Designing a nanobody against ribosomal protein bL21

How can a binder cover greasy side chains on a β-sheet and its adjoining loops while satisfying the polar groups scattered among them? That is the problem posed by this site on large ribosomal subunit protein bL21 from Bacillota.

Target sequence: MYAIIMTGGKQYRVSEGDTLRVEKLPAEVGEKVVLDKVLAVGEGADLKVGNPYVEGAKVTASVQAQDKAPKIIVFKYKPKKNYRRKQGHRQPYTQLQIEKIEIQ

Starting nanobody: EVQLVESGGGLVQPGGSLTLSCAASGFTSSPDDMAWYRQAPGKKRELVAYIFSAGILFYMKSVKGRFTISRDNAKNSVYLQMNSLRAEDTAVYYCAARTIETAERYWGQGTLVTVSS

Modelled complex:
Amino acid sequence: MYAIIMTGGKQYRVSEGDTLRVEKLPAEVGEKVVLDKVLAVGEGADLKVGNPYVEGAKVTASVQAQDKAPKIIVFKYKPKKNYRRKQGHRQPYTQLQIEKIEIQ
Amino acid sequence: EVQLVESGGGLVQPGGSLTLSCAASGFTSSPDDMAWYRQAPGKKRELVAYIFSAGILFYMKSVKGRFTISRDNAKNSVYLQMNSLRAEDTAVYYCAARTIETAERYWGQGTLVTVSS
Repeated sequence: MYAIIMTGGKQYRVSEGDTLRVEKLPAEVGEKVVLDKVLAVGEGADLKVGNPYVEGAKVTASVQAQDKAPKIIVFKYKPKKNYRRKQGHRQPYTQLQIEKIEIQ
Repeated sequence: EVQLVESGGGLVQPGGSLTLSCAASGFTSSPDDMAWYRQAPGKKRELVAYIFSAGILFYMKSVKGRFTISRDNAKNSVYLQMNSLRAEDTAVYYCAARTIETAERYWGQGTLVTVSS
């Protein structure tokens, strides 16, 4: 069984046991999250397509890491406060392990 | 106004090939996913192949390995390459497209494929 999920404006094909990086979610490492934007669920030769989401479908995952992609330097200068901050910009992501795909 | 227009249907012998095309117009942006369905006489419309915006693909069992779905996002077009055609593939083929944010689904008028000696 696999699911096509949408999170952070992106689509992912996921199966139980998969690890993936998604757009940052507001969760702590070790926390369980539920991804309920399930566009489709596939099992064997069948595909159940949502309208647009499959009703009663959800994907449960655990947060493995909260981290950032490789650094992109974005310089920010604040002259009025006599303050200089060199700010590295890295795209934040959440690493998930897919634990369960359910259809009610 | 959104319109889906299929082309490429026709009469072909068993073992032959056809390419179906579907051009979508009237979208303000690309549809999120597109698909081919078919309906044989006296039967329900069935999903043949599905392509999601991320390029994730699905094929029904009887066509897997014989049919290939593809899309051109710049043209809002979807294609179905049908190889090794069989009489059981005879049907009207419908293009479908979906926009997820608006929960809208669109259908074409269909193109007839006849596989016969």

All structures here are predictions, and effects on binding come from scoring their interfaces, not from measurement. Each round mutates the parent, the best design so far. Numbering is sequential along each chain, not by an antibody scheme, and residues belong to the nanobody unless called the target's.

1. Problem: What do F52->Y, F58->Y, R98->Y and A103->W do together? Solution: They are predicted to impair binding severely, and no reliable pose emerges. In the parent, F52 lies against target I4, A40 and L47, and A103 against target P52. A hydroxyl or extra bulk may fit poorly there, but no mutation can be singled out.

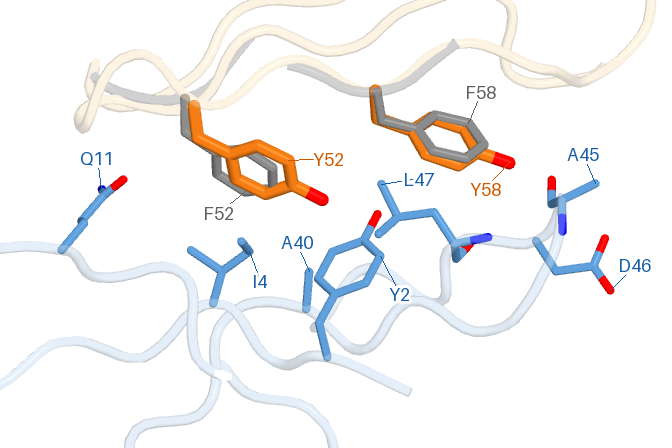
F52->Y and F58->Y overlaid on the parent's pose, with old side chains gray, new ones orange and target residues, including I4, A40 and L47, blue. In every panel, a dashed line is a polar contact in that particular model; only those that persist from model to model count as bonds in the text.

2. Problem: How does R98->Q in CDR3 fare alone? Solution: It is superior by the score and becomes the parent. Arginine hydrogen-bonds to the backbone of target G50 and P52, whereas glutamine rests against that proline. Elsewhere, D33 and the backbones of S53 and A54 gain hydrogen bonds to target Q11, so the shorter, neutral side chain may let the other loops settle better.

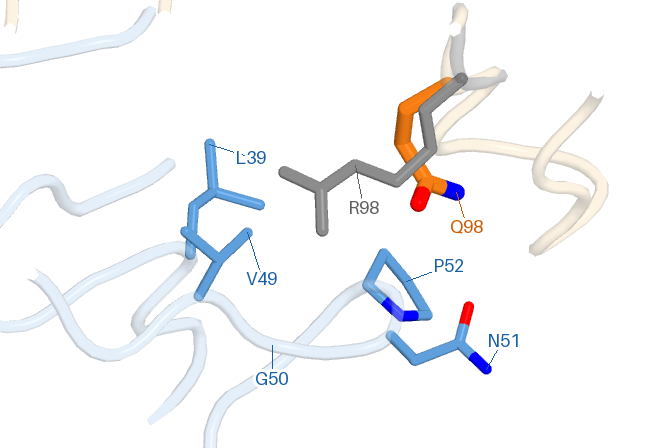
R98->Q beside target G50, N51 and P52.

3. Problem: What follows from I100->M, A103->V and R105->S, all in CDR3? Solution: The modelled interaction gets much weaker, with no dependable placement. The parent's I100 touches target M6, L39, P52 and Y53, A103 also meets that proline, and R105 bonds to the target's G50 backbone. Disturbing any of these could be responsible.

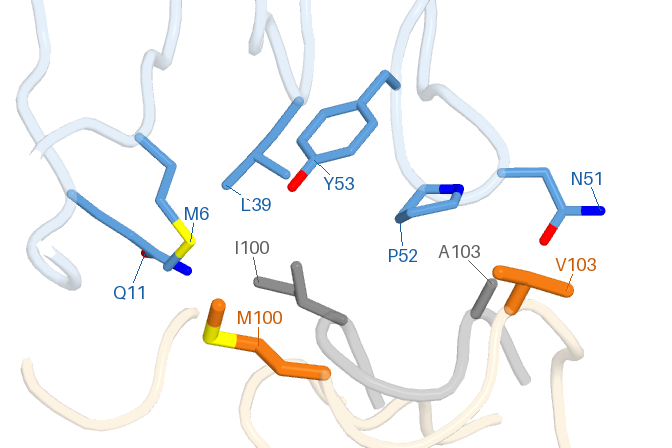
I100->M and A103->V on the parent's pose, near target M6, P52 and Y53.

4. Problem: What about F58->R, A103->L and R105->S? Solution: The variant is far inferior by the score, and its pose is uncertain. It replaces the CDR2 ring lying along target A45, D46 and L47 while altering CDR3 beside target G50 and P52, so the cause remains unresolved.

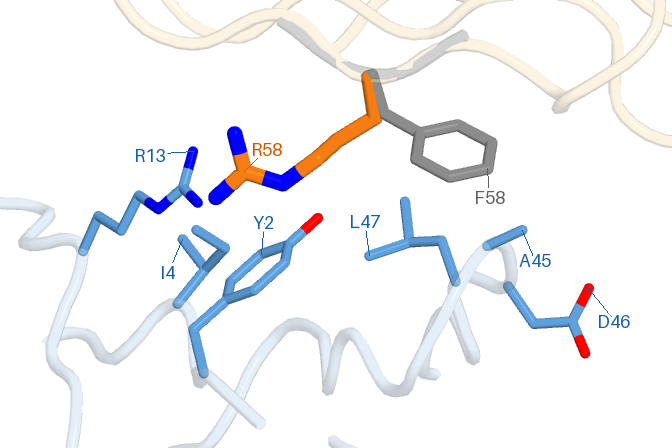
F58->R on the parent's pose, near target A45, D46 and L47.

5. Problem: How do D33->N, A54->V and Q98->L compare with the parent? Solution: They are predicted to impair binding greatly. N33 still bonds to target Q11 and L98 still touches target P52, but the backbones at 53 and 54 lose their hydrogen bonds to target Q11. Leaving that amide less well paired is a plausible cost.

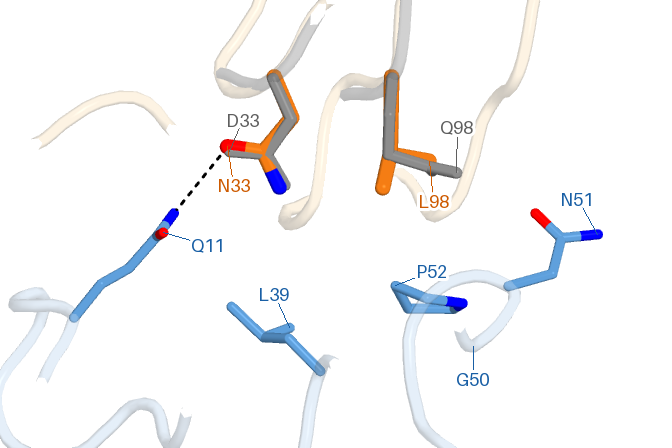
Q98->L and D33->N with target Q11 and P52.

6. Problem: What does I100->V do by itself? Solution: The modelled interaction gets weaker. Valine, one carbon smaller, keeps target M6, P52 and Y53 but no longer reaches target L39. In this parent, it probably fills the hydrophobic patch less completely.

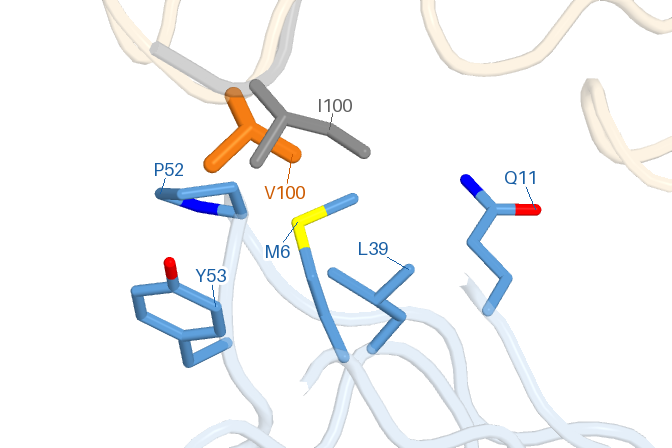
I100->V among target M6, L39, P52 and Y53.

7. Problem: What happens with Y50->L, A54->Y, I100->W and R105->L? Solution: This combination is far inferior by the score and yields no trustworthy pose. Large rings might crowd target Q11 and the patch around target M6. The leucines also remove a ring from target V49 and a hydrogen-bond donor from target G50.

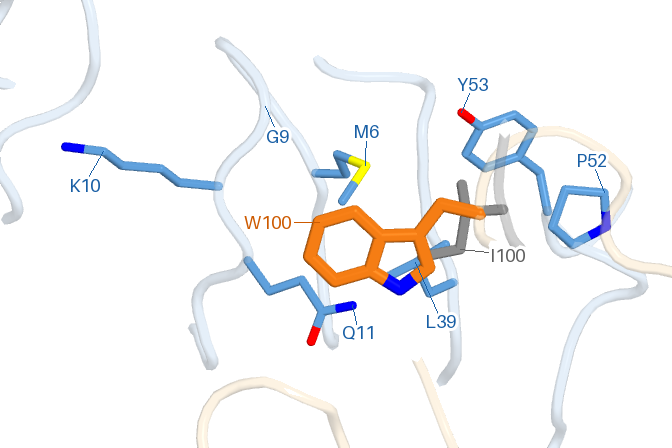
I100->W on the parent's pose, near target M6, L39 and Y53.

8. Problem: How do Y50->R, A54->I and A103->S fare? Solution: They are predicted to impair binding. R50 keeps target V49 and adds a bond to the target's G50 backbone. I54 reaches target I4 and R13 but loses its backbone bond to target Q11, and S103 lets go of target P52. The pose shifts, bringing F52 and F58 onto target V49 and taking F52 and framework L47 off target L47. The gains apparently fail to repay the losses.

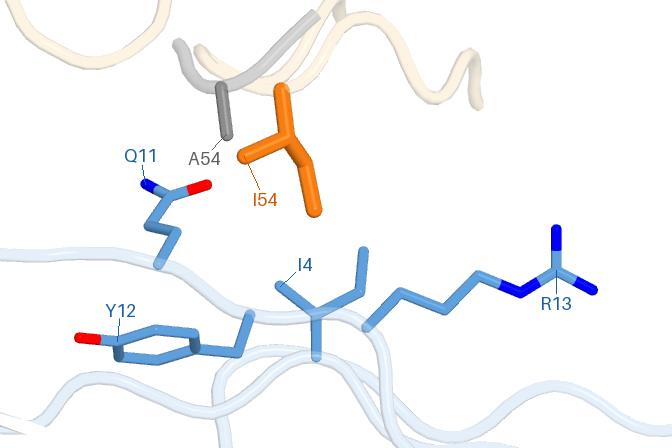
A54->I beside target I4, Q11 and R13.

9. Problem: What is the effect of D33->G, F58->Y and Y59->L? Solution: The modelled interaction becomes much weaker, leaving the geometry in doubt. Glycine removes the CDR1 side chain bonded to target Q11, and tyrosine adds a hydroxyl to the ring beside target L47. Y59 has no lasting target contact to lose.

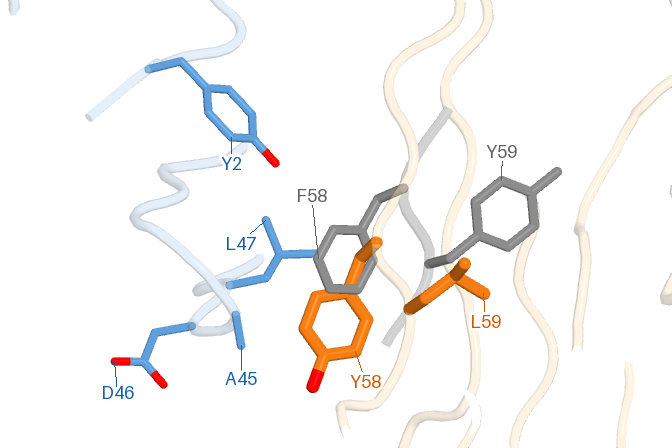
F58->Y and Y59->L near target A45, D46 and L47.

10. Problem: What comes of S53->D, F58->V, I100->V and R105->Y? Solution: By the score, the result is far inferior, and it cannot be placed reliably. I100->V is already costly alone. In addition, aspartate lacks the serine hydroxyl that bonds to target Q11, and the side chains facing target L47 and G50 both change.

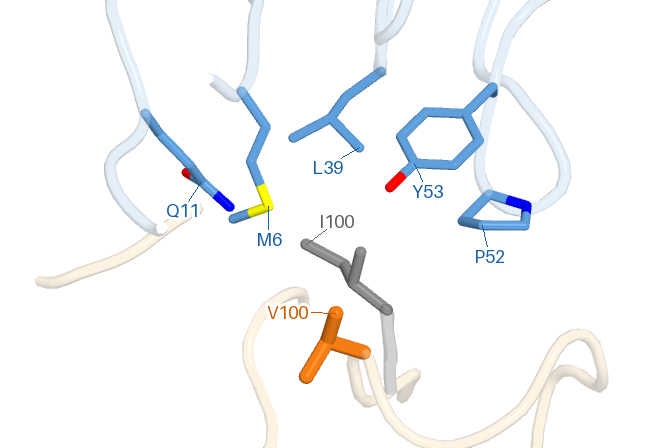
I100->V on the parent's pose, near target M6, L39 and P52.

11. Problem: What does F58->D do alone? Solution: It is predicted to impair binding sharply, with no convincing pose. This parent seems to depend on the ring's contact with target A45, D46 and L47. In that arrangement, a carboxylate might also be repelled by target D46.

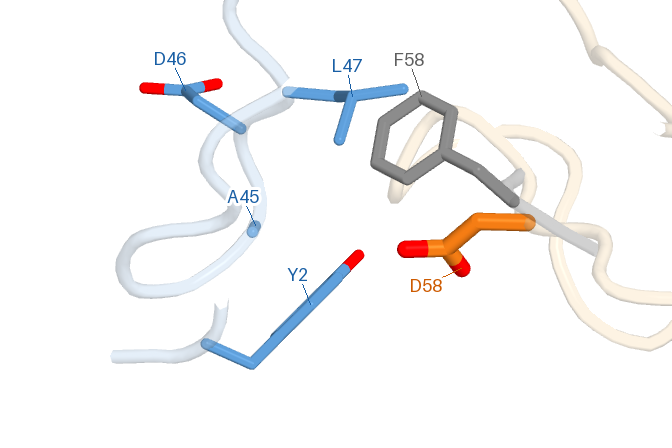
F58->D on the parent's pose, near target Y2, D46 and L47.

12. Problem: How about Y50->M, S53->Q, F58->N and I100->M? Solution: The modelled interaction gets far weaker, and the pose is unreliable. The replaced residues meet target V49, Q11, L47 and M6 respectively, so the changes span too much of the interface to assign blame.

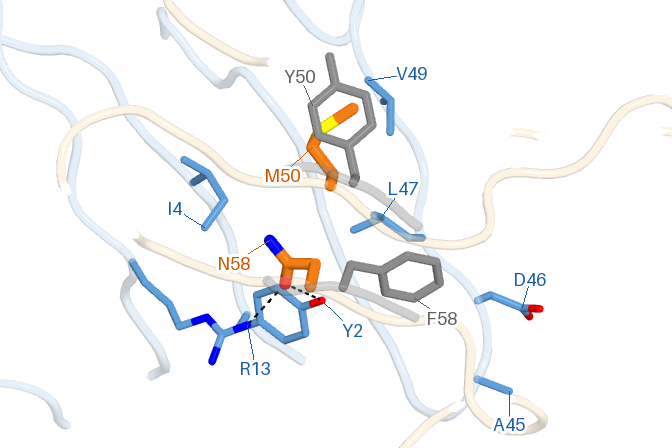
F58->N and Y50->M near target L47 and V49.

13. Problem: What results from F52->M, F58->Y and R105->S? Solution: The design is markedly inferior by the score, without a settled pose. Flexible methionine may cover target I4 and A40 less well than a flat ring, although the other mutations also appear in earlier heavy losses.

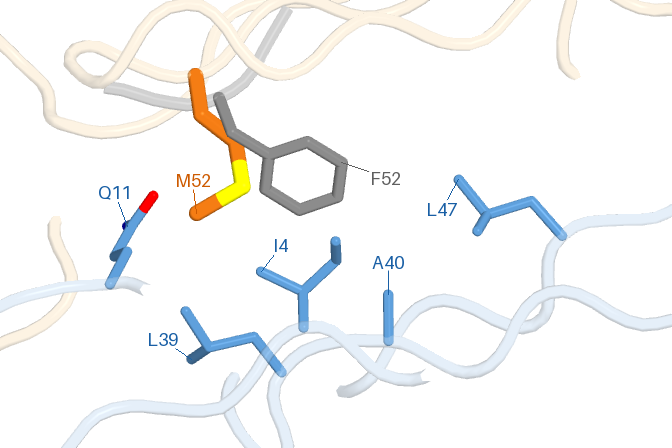
F52->M on the parent's pose, near target I4, A40 and L47.

14. Problem: How do I56->L, F58->Y, I100->L and R105->Y fare? Solution: They are predicted to impair binding heavily, and no credible pose results. I56 lies on target I4 and R13, and I100 on the patch around target M6. Leucine's different branching could matter at either, but its effect cannot be separated from that of the tyrosines.

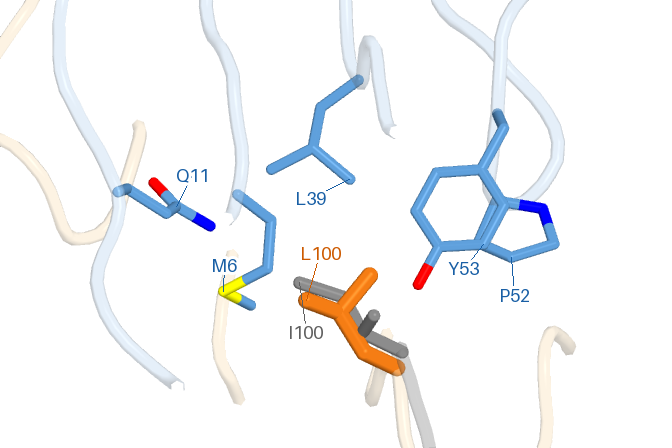
I100->L among target M6, L39, P52 and Y53.

15. Problem: What happens with D33->M, L57->D, F58->D and I100->V? Solution: The modelled interaction gets stronger, and all four mutations are carried forward. M33 trades a bond to target Q11 for contact with target V49. Position 57, previously unengaged, makes a backbone hydrogen bond to target R13. D58 bonds to target Y2 and still touches target L47, while V100 again falls short of target L39. Meanwhile Y50 gains target Y2 and I4, and F52 exchanges target L47 for target Q11. F58->D and I100->V each lose alone, so their cost apparently depends on, or is repaid by, their companions.

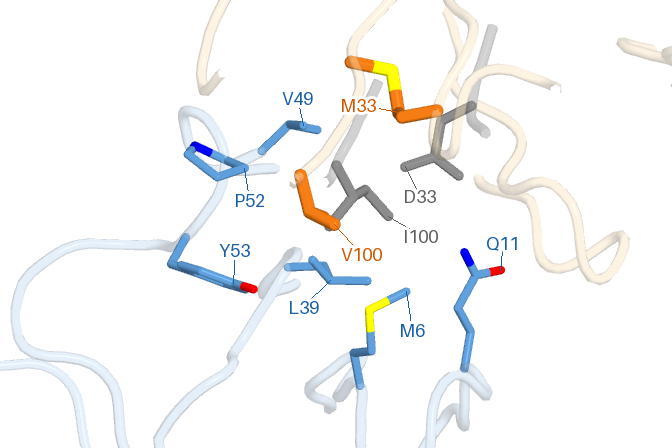
I100->V and D33->M with target M6, Q11, V49 and P52.

16. Problem: What do D32->S, A54->I and Q98->P do? Solution: The variant is far inferior by the score and has no secure pose. D32 only grazes target M6 and Q11. Proline cannot donate glutamine's hydrogen bond to the target's G50 backbone, and isoleucine may disturb the bond to target Q11, as in round 8.

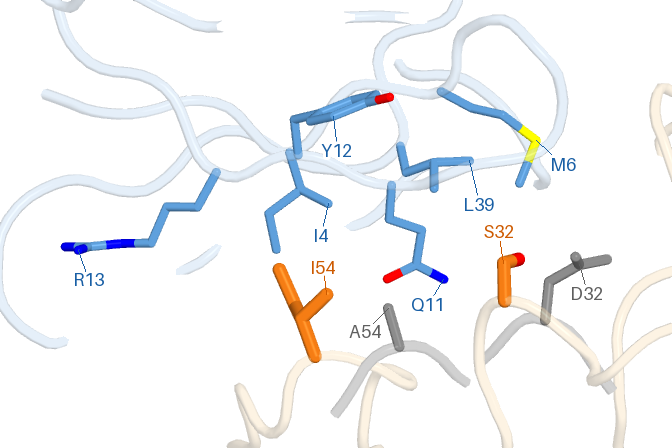
A54->I and D32->S near target I4, M6 and Q11.

17. Problem: What does the reversion Q98->R do in this parent? Solution: It is predicted to impair binding. Arginine bonds to the backbone of target L39, G50 and P52, and Y50 gains target A40, but V100 loses target Y53. The contacts alone do not explain the result; stripping water from a charged group may cost more than the bonds return.

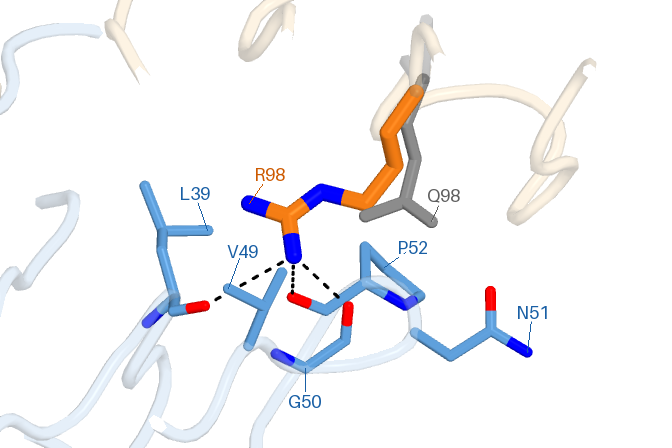
Q98->R beside target L39, G50 and P52.

18. Problem: What follows from S53->Y, D58->G, A103->F and R105->E? Solution: The modelled interaction weakens greatly, and the placement is uncertain. The side chains bonding to target Q11, Y2 and G50 are all replaced, and phenylalanine may crowd target P52.

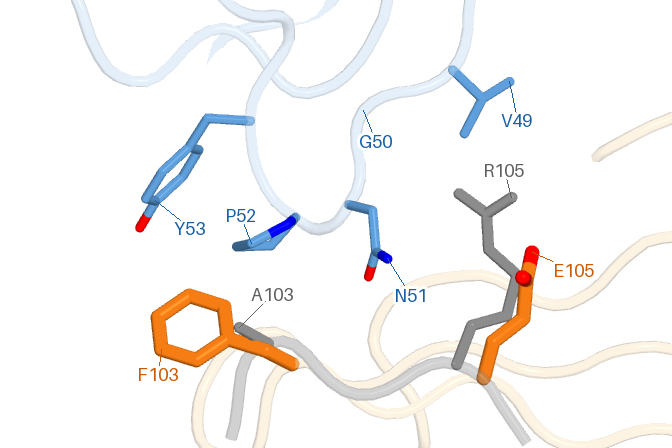
A103->F and R105->E near target G50, N51 and P52.

19. Problem: How do Y50->F, D57->Y and Y59->M compare with the parent? Solution: They are predicted to improve binding and are kept. F50 gives up the bond to target Y2 but touches target A40 as well as I4 and V49, a nonpolar patch that plausibly suits a plain ring. Y57 loses the backbone bond to target R13, and position 59 still only brushes target L47. Q98 moves its hydrogen bond from target G50 to target N51. No single mutation can take the credit.

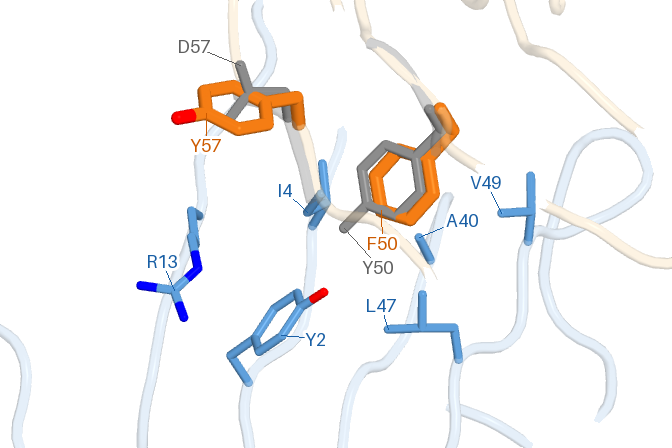
Y50->F and D57->Y with target Y2, I4, R13, A40 and V49.

The best design comes from round 19 and is far superior to the start by the score, with a confidently predicted interface. It carries D33->M, Y50->F, L57->Y, F58->D, Y59->M, R98->Q and I100->V.

Final nanobody: EVQLVESGGGLVQPGGSLTLSCAASGFTSSPDMMAWYRQAPGKKRELVAFIFSAGIYDMMKSVKGRFTISRDNAKNSVYLQMNSLRAEDTAVYYCAAQTVETAERYWGQGTLVTVSS

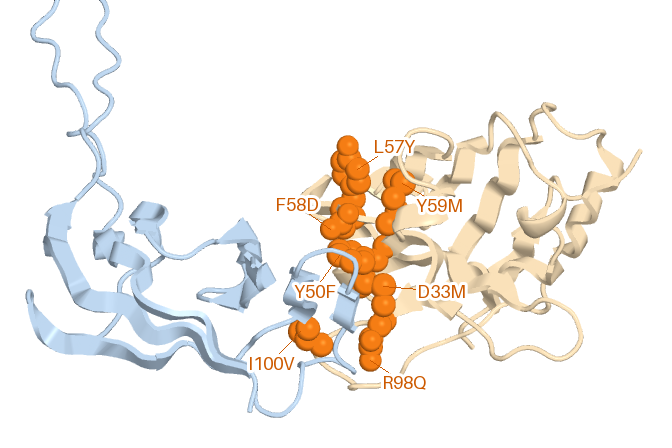
The whole final complex, with the target pale blue, the nanobody pale orange and side chains that differ from the start as orange spheres.

The predictions favor a hydrophobic centre built mainly from CDR2. F50 and F52 cover target I4 and A40, I56 lies along target I4 and Q11 to R13, and M33 and framework L47 meet target V49. In CDR3, a branched aliphatic residue at 100 covers target M6, P52 and Y53, with small A103 alongside.

Around that centre they favor well-placed polar partners: small S53 and A54 for target Q11, neutral Q98 for target N51, and R105 for the target's G50 backbone. Position 58 depends on context, suiting phenylalanine in the early parents and aspartate, bonded to target Y2, alongside the other round 15 mutations.

They disfavor arginine at 98 in both backgrounds tested, despite its hydrogen bonds. Every variant that enlarges A54 or replaces F52, S53, A103 or R105 also scores lower, though these changes always come with others, so those warnings are less certain.